# Mutating a nanobody against a Solirubrobacter universal stress protein

The target was a universal stress protein from Solirubrobacter: MNAIVIGTDGSPGAEAAIQKVLELVRGTGATVHLVCAYPGRSALERIGMTGKSDPVDLRGVAHDVVSRDEHRFDDAGLKVEKHVRAGDPAHTILDVADEQHADLIVVGAGGTPGHRRLMLGGVAGKLAHNAQTSLLIVHPS

The starting nanobody, numbered sequentially along its chain, was: DVQLVESGGGLVQPGGSLRLSCAASESIFNGGLMAWYRQGPGEQRELVAVILTAEIPNYADSVKGRFTISRDNAKNMVYLLMSNLRPEDTAVYYCNRLLGLPWGQGTQVTVSS

A model of the two together, with the target as the first chain:
Amino acid sequence: MNAIVIGTDGSPGAEAAIQKVLELVRGTGATVHLVCAYPGRSALERIGMTGKSDPVDLRGVAHDVVSRDEHRFDDAGLKVEKHVRAGDPAHTILDVADEQHADLIVVGAGGTPGHRRLMLGGVAGKLAHNAQTSLLIVHPS
Amino acid sequence: DVQLVESGGGLVQPGGSLRLSCAASESIFNGGLMAWYRQGPGEQRELVAVILTAEIPNYADSVKGRFTISRDNAKNMVYLLMSNLRPEDTAVYYCNRLLGLPWGQGTQVTVSS
Repeated sequence: MNAIVIGTDGSPGAEAAIQKVLELVRGTGATVHLVCAYPGRSALERIGMTGKSDPVDLRGVAHDVVSRDEHRFDDAGLKVEKHVRAGDPAHTILDVADEQHADLIVVGAGGTPGHRRLMLGGVAGKLAHNAQTSLLIVHPS
Repeated sequence: DVQLVESGGGLVQPGGSLRLSCAASESIFNGGLMAWYRQGPGEQRELVAVILTAEIPNYADSVKGRFTISRDNAKNMVYLLMSNLRPEDTAVYYCNRLLGLPWGQGTQVTVSS
């Protein structure tokens, strides 16, 4: 196991995904690719948010998401690479996985938690349909 | 199907404070980053503050140092503490996931001048 992509948005599902990777691959020397997408201009336009002179720094928010857990992987003997990109989260995760020749993609399940339902969140569902790399979907406890 | 309820708005004098609250359904709250937006009279809606599940906030420059976003993950609540309010902060305030739809009714904040 040489390269692992973790999609993260700072949610409880993403925290569960990170924790699972730490448990499964501690001390292997794998490279972990933390991926967070932020909304591009077209996505913001679809919800009526255009042309503001003083926006929240969404790229900075995404960078904070991936930077928060960086040290946990170092302590686990894993190398970390951070990937922050504008775009759709699922497509961004797939792109990084392809570029880095990932052995595994790991994401949280999303959707309605704690109910014995077969519903996946939007990102996990898109990855399940489109990924050619092994996919681990982690459910929070 | 009520998914978002904003409250705590009102009329306040310049320099005053208000605390806004947002009750979100579990599915909205667990879907990622939570945010406060506002829409002033005749203006487009703008993003004001974002908060991660890990409670790390980020703010628009126009409100930095005056507004504080927080969240209570156990109660599915998001808050916006607004201090040193100015007439230009007058708007309807909405909460949602980042890029979430649909919008709630919002809560009106009016800063009298």

All structures and binding outcomes described here were computed, not measured.

## Step 1: N to F at position 30, L to N at 52, L to D at 98, L to W at 101

These four CDR mutations were predicted to weaken binding greatly. The binder's L52 had rested on target V65, L98 on target P39 and L58, and L101 on target I47. The variant could not be placed reliably. Putting polar groups against nonpolar surfaces may have contributed.

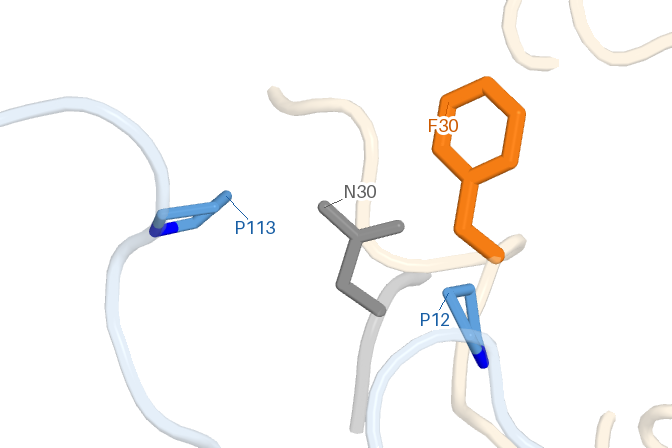
N to F at position 30, overlaid on the earlier pose near target P12 and P113, with the old side chain gray, the new one orange and target residues blue. Only one of the repeated predictions is pictured each time, with dashes for its possible hydrogen bonds; only those that persist from model to model count as bonds in the text.

## Step 2: N to Y at position 30, Y to F at 59

Predicted affinity was lower with this pair. Binder N30 in CDR1 had only grazed target P12 and P113, and Y59 in CDR2 had grazed target V56. With no dependable pose for the variant, contacts could not explain the drop.

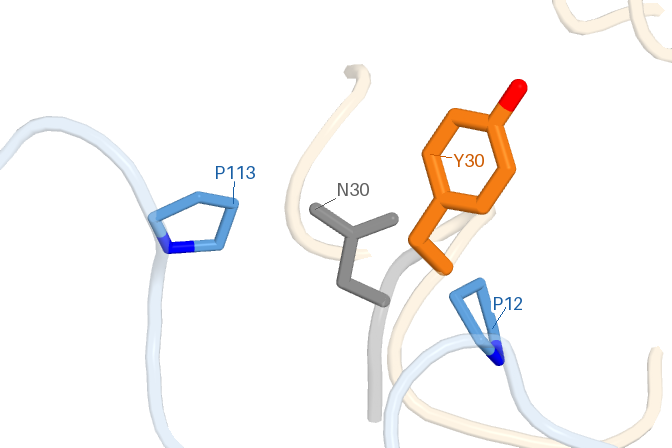
N to Y at position 30, with target P12 and P113.

## Step 3: P to F at position 57

This CDR2 mutation was predicted to strengthen binding greatly, and it entered the working design. The proline had made no lasting contact, and the phenylalanine only brushed target V61.

Nearby, binder V50 gained packing against target L58, and binder L52 shifted from target V65 to G10, while other contacts came and went. Proline restricts the backbone, so replacing it may have let the loop settle differently.

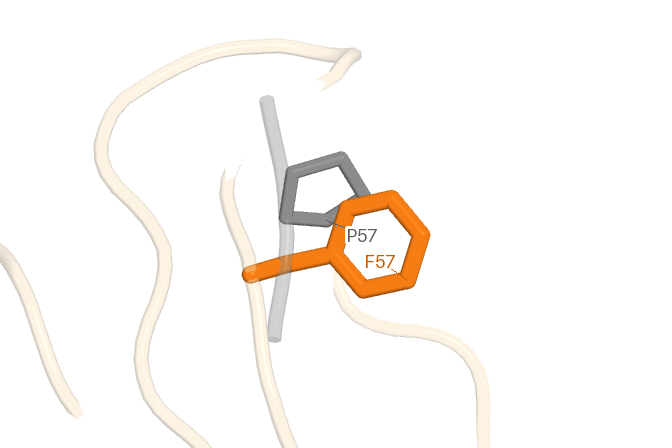
P to F at position 57, with no target residue close enough to draw.

## Step 4: E to Q at position 26, L to E at 52, L to T at 99, L to A at 101

The variant was expected to be a much weaker binder than the working design. Binder E52 formed a salt bridge with target R68, and position 26 stayed clear of the target. In CDR3, however, L99 had packed against target P39, A43 and L44, and L101 against target I47; their smaller replacements held none of these. The lost hydrophobic packing probably outweighed the new charge pair.

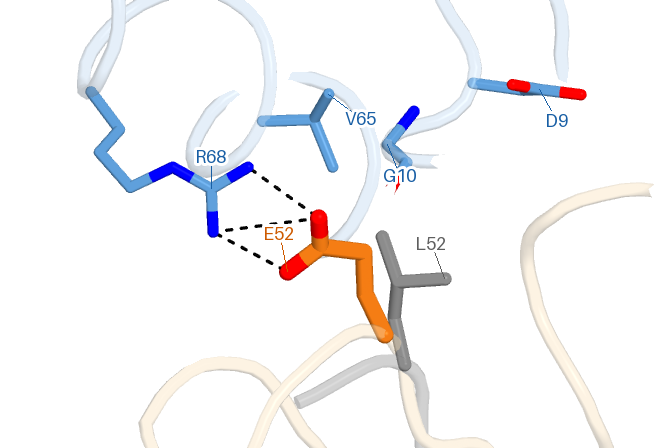
L to E at position 52, with target D9, G10, V65 and R68.

## Step 5: N to G at position 58

Predicted affinity was essentially unchanged, and the asparagine stayed. This CDR2 residue had packed against target V56 and hydrogen-bonded to the backbone of target D57, whereas glycine merely skimmed target V56 and V61. Those interactions seemed dispensable, although a new contact between binder L99 and target I47 may have compensated.

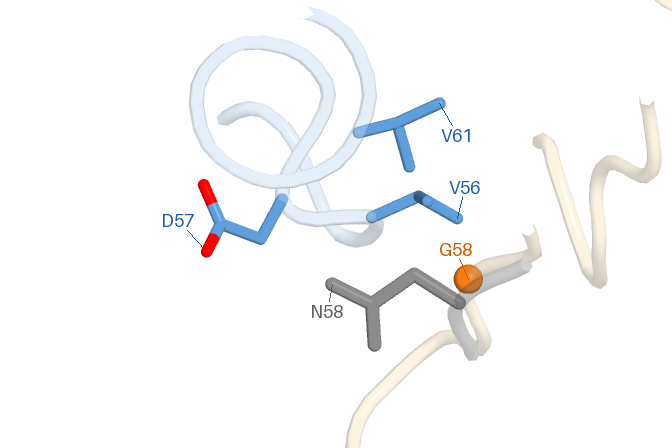
N to G at position 58, with target V56, D57 and V61.

## Step 6: N to Y at position 30, L to V at 52, Y to F at 59, G to R at 100

This combination scored above the working design and replaced it. Binder position 30 moved from target P113 to P12, a proline whose ring offers a good surface for an aromatic side chain. Binder V52 kept target G10 and added V65. Binder F59 remained marginal, and R100 in CDR3 made no stable contact.

The mutations at 30 and 59 had lowered predicted affinity in step 2, so their effect apparently depended on the surrounding sequence. No single mutation could be credited.

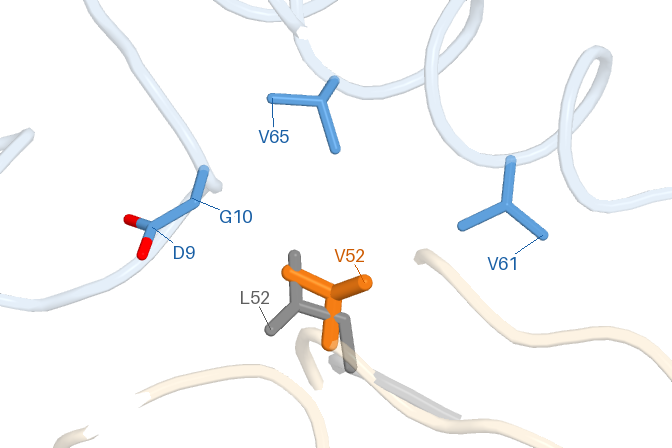
L to V at position 52, with target D9, G10, V61 and V65.

## Step 7: V to M at position 50, V to H at 52, T to N at 53, F to I at 59

With these CDR2 mutations, the nanobody was predicted to bind far more weakly. Binder V50 had packed against target L58 and V61, and V52 against target G10 and V65; the other two positions had been peripheral. No trustworthy pose emerged, but larger replacements for both valines may have crowded the target helix.

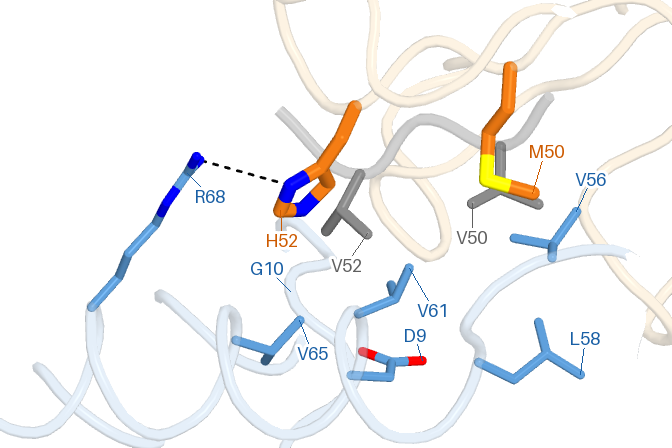
V to H at position 52 and V to M at 50, with target residues including G10, L58, V61 and V65.

## Step 8: T to M at position 53, L to Y at 101

Predicted affinity fell sharply. Binder M53 packed against target R68, which threonine had only grazed, but Y101 lost the leucine's hold on target I47. The hydrogen bonds from framework D61 and S62 to target D54 also disappeared. One added contact apparently could not offset losses at two separate sites.

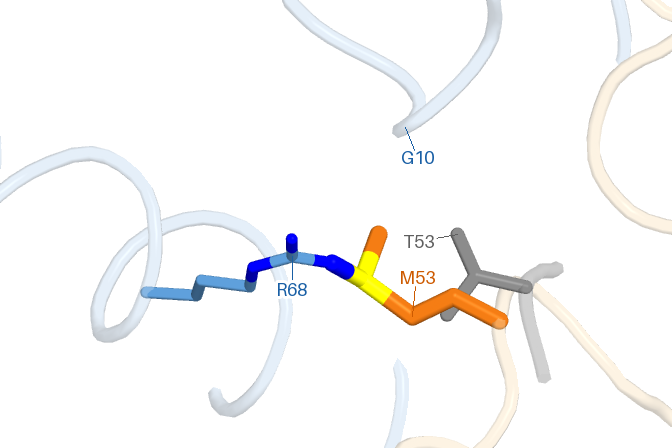
T to M at position 53, with target G10 and R68.

## Step 9: G to R at position 32, L to I at 33

This CDR1 pair was predicted to strengthen binding, and both mutations were carried forward. Binder G32 had lightly touched target D9, while R32 made no steady contact, so a salt bridge was not the evident cause. Binder position 33 traded a faint contact with target V61 for one with D9. These contacts did not explain the gain.

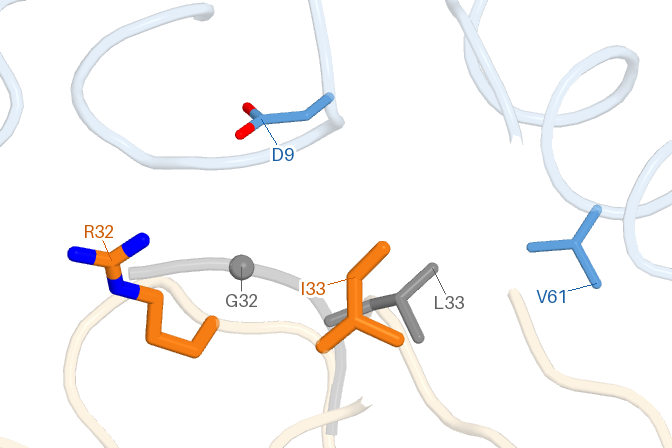
L to I at position 33 and G to R at 32, with target D9 and V61.

## Step 10: I to L at position 56, F to K at 59, L to F at 98, L to Y at 101

The variant scored far below the working design. In CDR2, I56 had lain against target D64, V65 and R68 along one helix, while CDR3's L98 and L101 had covered target P39 and I47. All three changed shape at once, and without a reliable pose the cause remained unresolved.

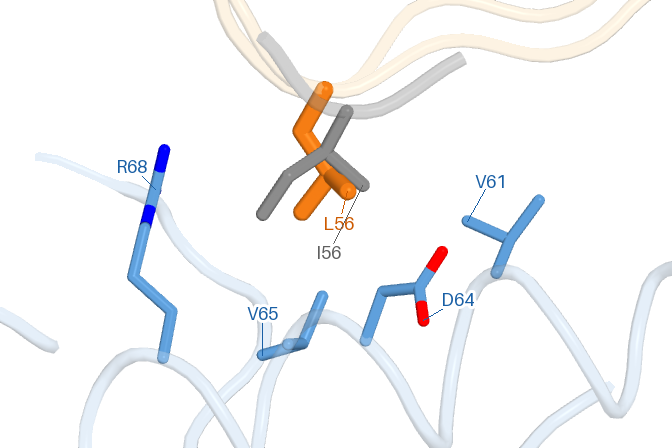
I to L at position 56, with target V61, D64, V65 and R68.

## Step 11: G to K at position 31, L to F at 99

A much weaker binder was expected from this pair. Like the glycine, binder K31 only skimmed target S11 and P12. Binder F99 kept the leucine's partners and added target I47, M49 and L58. Elsewhere, binder Y30, Y37 and R45 lost their packing against target P12, I47 and M49, respectively. The larger ring may have gained its contacts by displacing other parts of the interface.

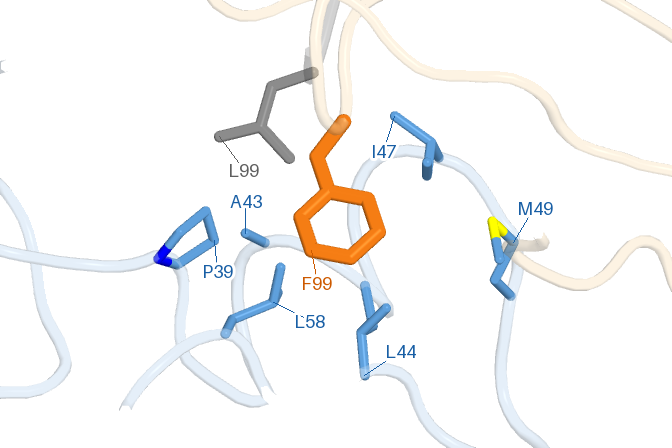
L to F at position 99, with target P39, A43, L44, I47, M49 and L58.

## Step 12: V to R at position 50, L to V at 101

These mutations were predicted to weaken binding severely. Binder V50 had sat against target L58, and L101 against target I47; the variant's pose was uncertain. A long, charged arginine would plausibly fit that nonpolar spot poorly, and a shorter valine might not reach I47.

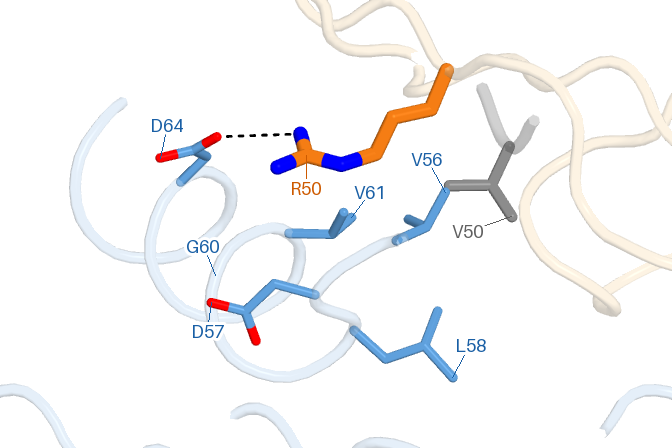
V to R at position 50, with target residues including V56, L58, V61 and D64.

## Step 13: Y to L at position 30

This single mutation scored below the working design. The binder's tyrosine had packed against target P12, whereas leucine lay against target P113. The comparison suggested that a ring on P12 was useful in this version of the nanobody.

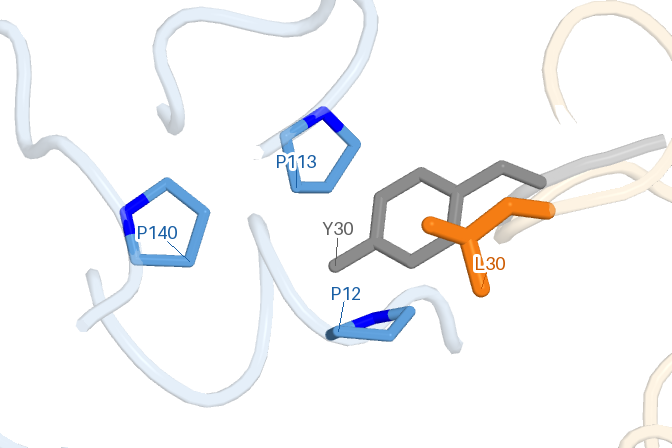
Y to L at position 30, with target P12, P113 and P140.

## Step 14: V to S at position 50

Predicted affinity was much lower with serine. The binder's valine had packed against target L58, but serine made only glancing contact with target V56, L58 and V61. A small polar group probably left this hydrophobic patch poorly covered. Together with the methionine and arginine variants, this pointed to a compact nonpolar side chain.

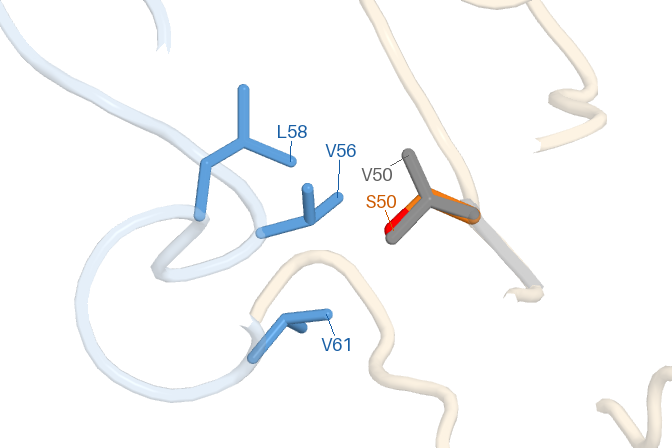
V to S at position 50, with target V56, L58 and V61.

## Step 15: T to E at position 53

The glutamate variant was predicted to bind more weakly. Binder T53 had brushed target G10 and R68; E53 also brushed target S11 and P12 but formed no salt bridge with R68. Bringing a charge to the interface without pairing it may have been costly.

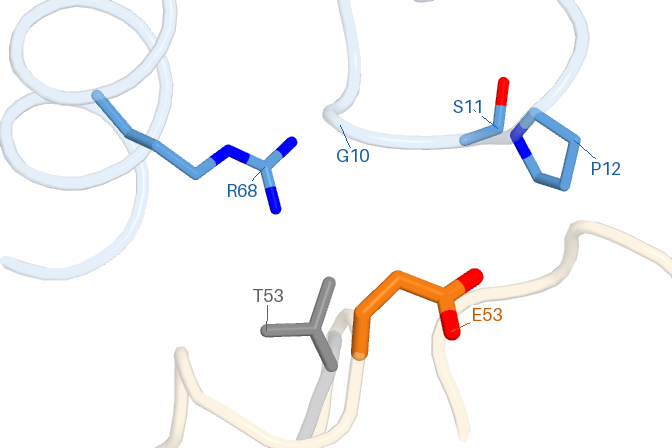
T to E at position 53, with target G10, S11, P12 and R68.

## Step 16: L to R at position 98

This CDR3 mutation scored far below the working design. The binder's leucine had packed against target P39, and the arginine variant had no dependable pose. Aspartate and phenylalanine had also appeared here in much weaker predicted binders, alongside other mutations, suggesting that both leucine's shape and its nonpolar character mattered.

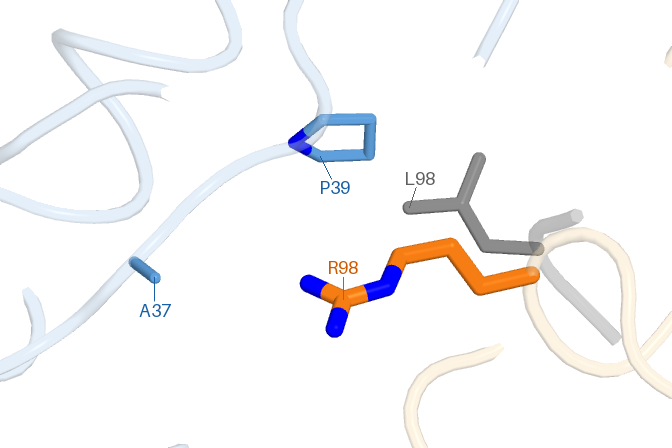
L to R at position 98, with target A37 and P39.

## Step 17: I to L at position 33, F to R at 57, L to F at 99, L to M at 101

Together these were predicted to weaken binding greatly. Contacts at binder positions 33 and 57 were unchanged. Binder F99 kept only target P39, losing A43 and L44, and M101 let go of target I47. As in step 4, a new salt bridge, here from binder E43 to target K52, apparently did not make up for lost CDR3 packing.

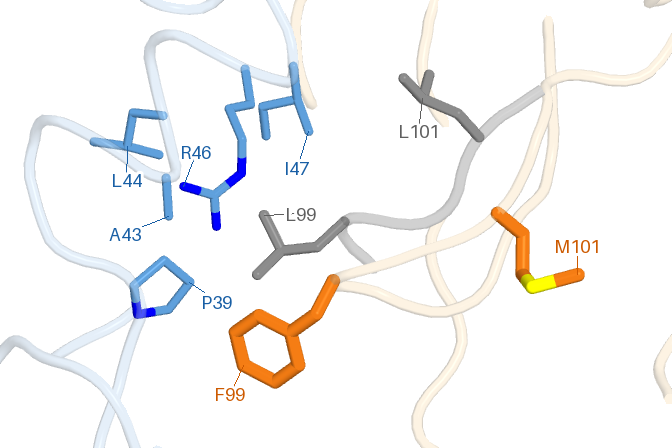
L to F at position 99 and L to M at 101, with target P39, A43, L44, R46 and I47.

## Step 18: G to A at position 31, I to M at 56, F to L at 59, L to I at 99

Predicted affinity dropped steeply. Binder A31 lost glycine's faint contacts with target S11 and P12, M56 lost target D64, and L59 stayed marginal. Binder I99 kept the leucine's partners and added target I47. These modest changes did not account for so large a fall.

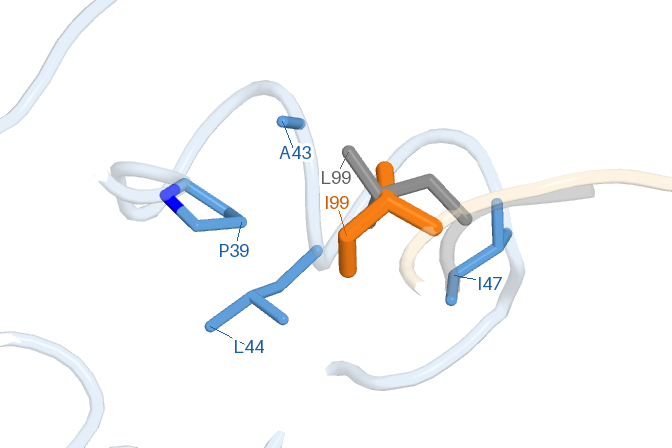
L to I at position 99, with target P39, A43, L44 and I47.

## The best design

The working design from step 9 was the best overall, with a confidently modelled interface and much higher predicted affinity than the start. It carried Y30, R32, I33, V52, F57, F59 and R100.

Its sequence was: DVQLVESGGGLVQPGGSLRLSCAASESIFYGRIMAWYRQGPGEQRELVAVIVTAEIFNFADSVKGRFTISRDNAKNMVYLLMSNLRPEDTAVYYCNRLLRLPWGQGTQVTVSS

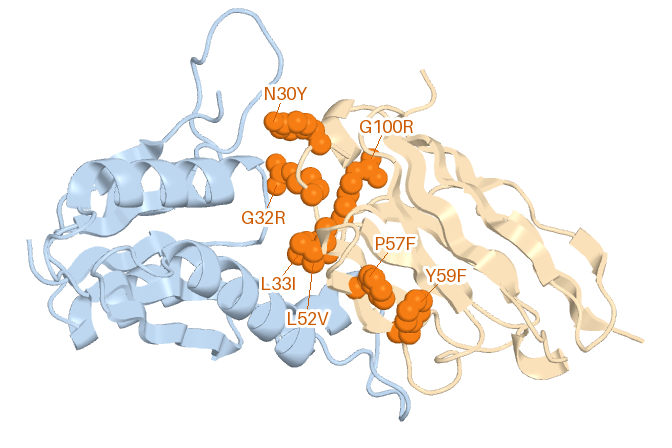
The whole final complex, with the target pale blue, the binder pale orange and side chains that differ from the start as orange spheres.

## What this target wants from a binder

The predictions favored leucines at binder positions 98, 99 and 101, covering target P39, A43, L44 and I47. Every variant that altered one scored far lower, although only position 98 was tested alone. In CDR2 they favored valine at 50 against target L58, with V52 and I56 along the helix bearing target V65. Tyrosine was preferred to leucine at binder position 30, beside target P12, and phenylalanine to proline at 57, despite little direct contact.

The framework, never mutated, also carried the modelled interface. Its Y37, R45, L47 and W103 packed against the target's I47, M49, V56 and L58 between them, Q44 hydrogen-bonded to target T50, and D61 and S62 to target D54.

The predictions argued against polar or charged side chains at binder positions 50 and 98, glutamate at 53, and giving up CDR3 packing for a salt bridge. They favored a close hydrophobic fit across the whole interface over extra contacts at any one residue.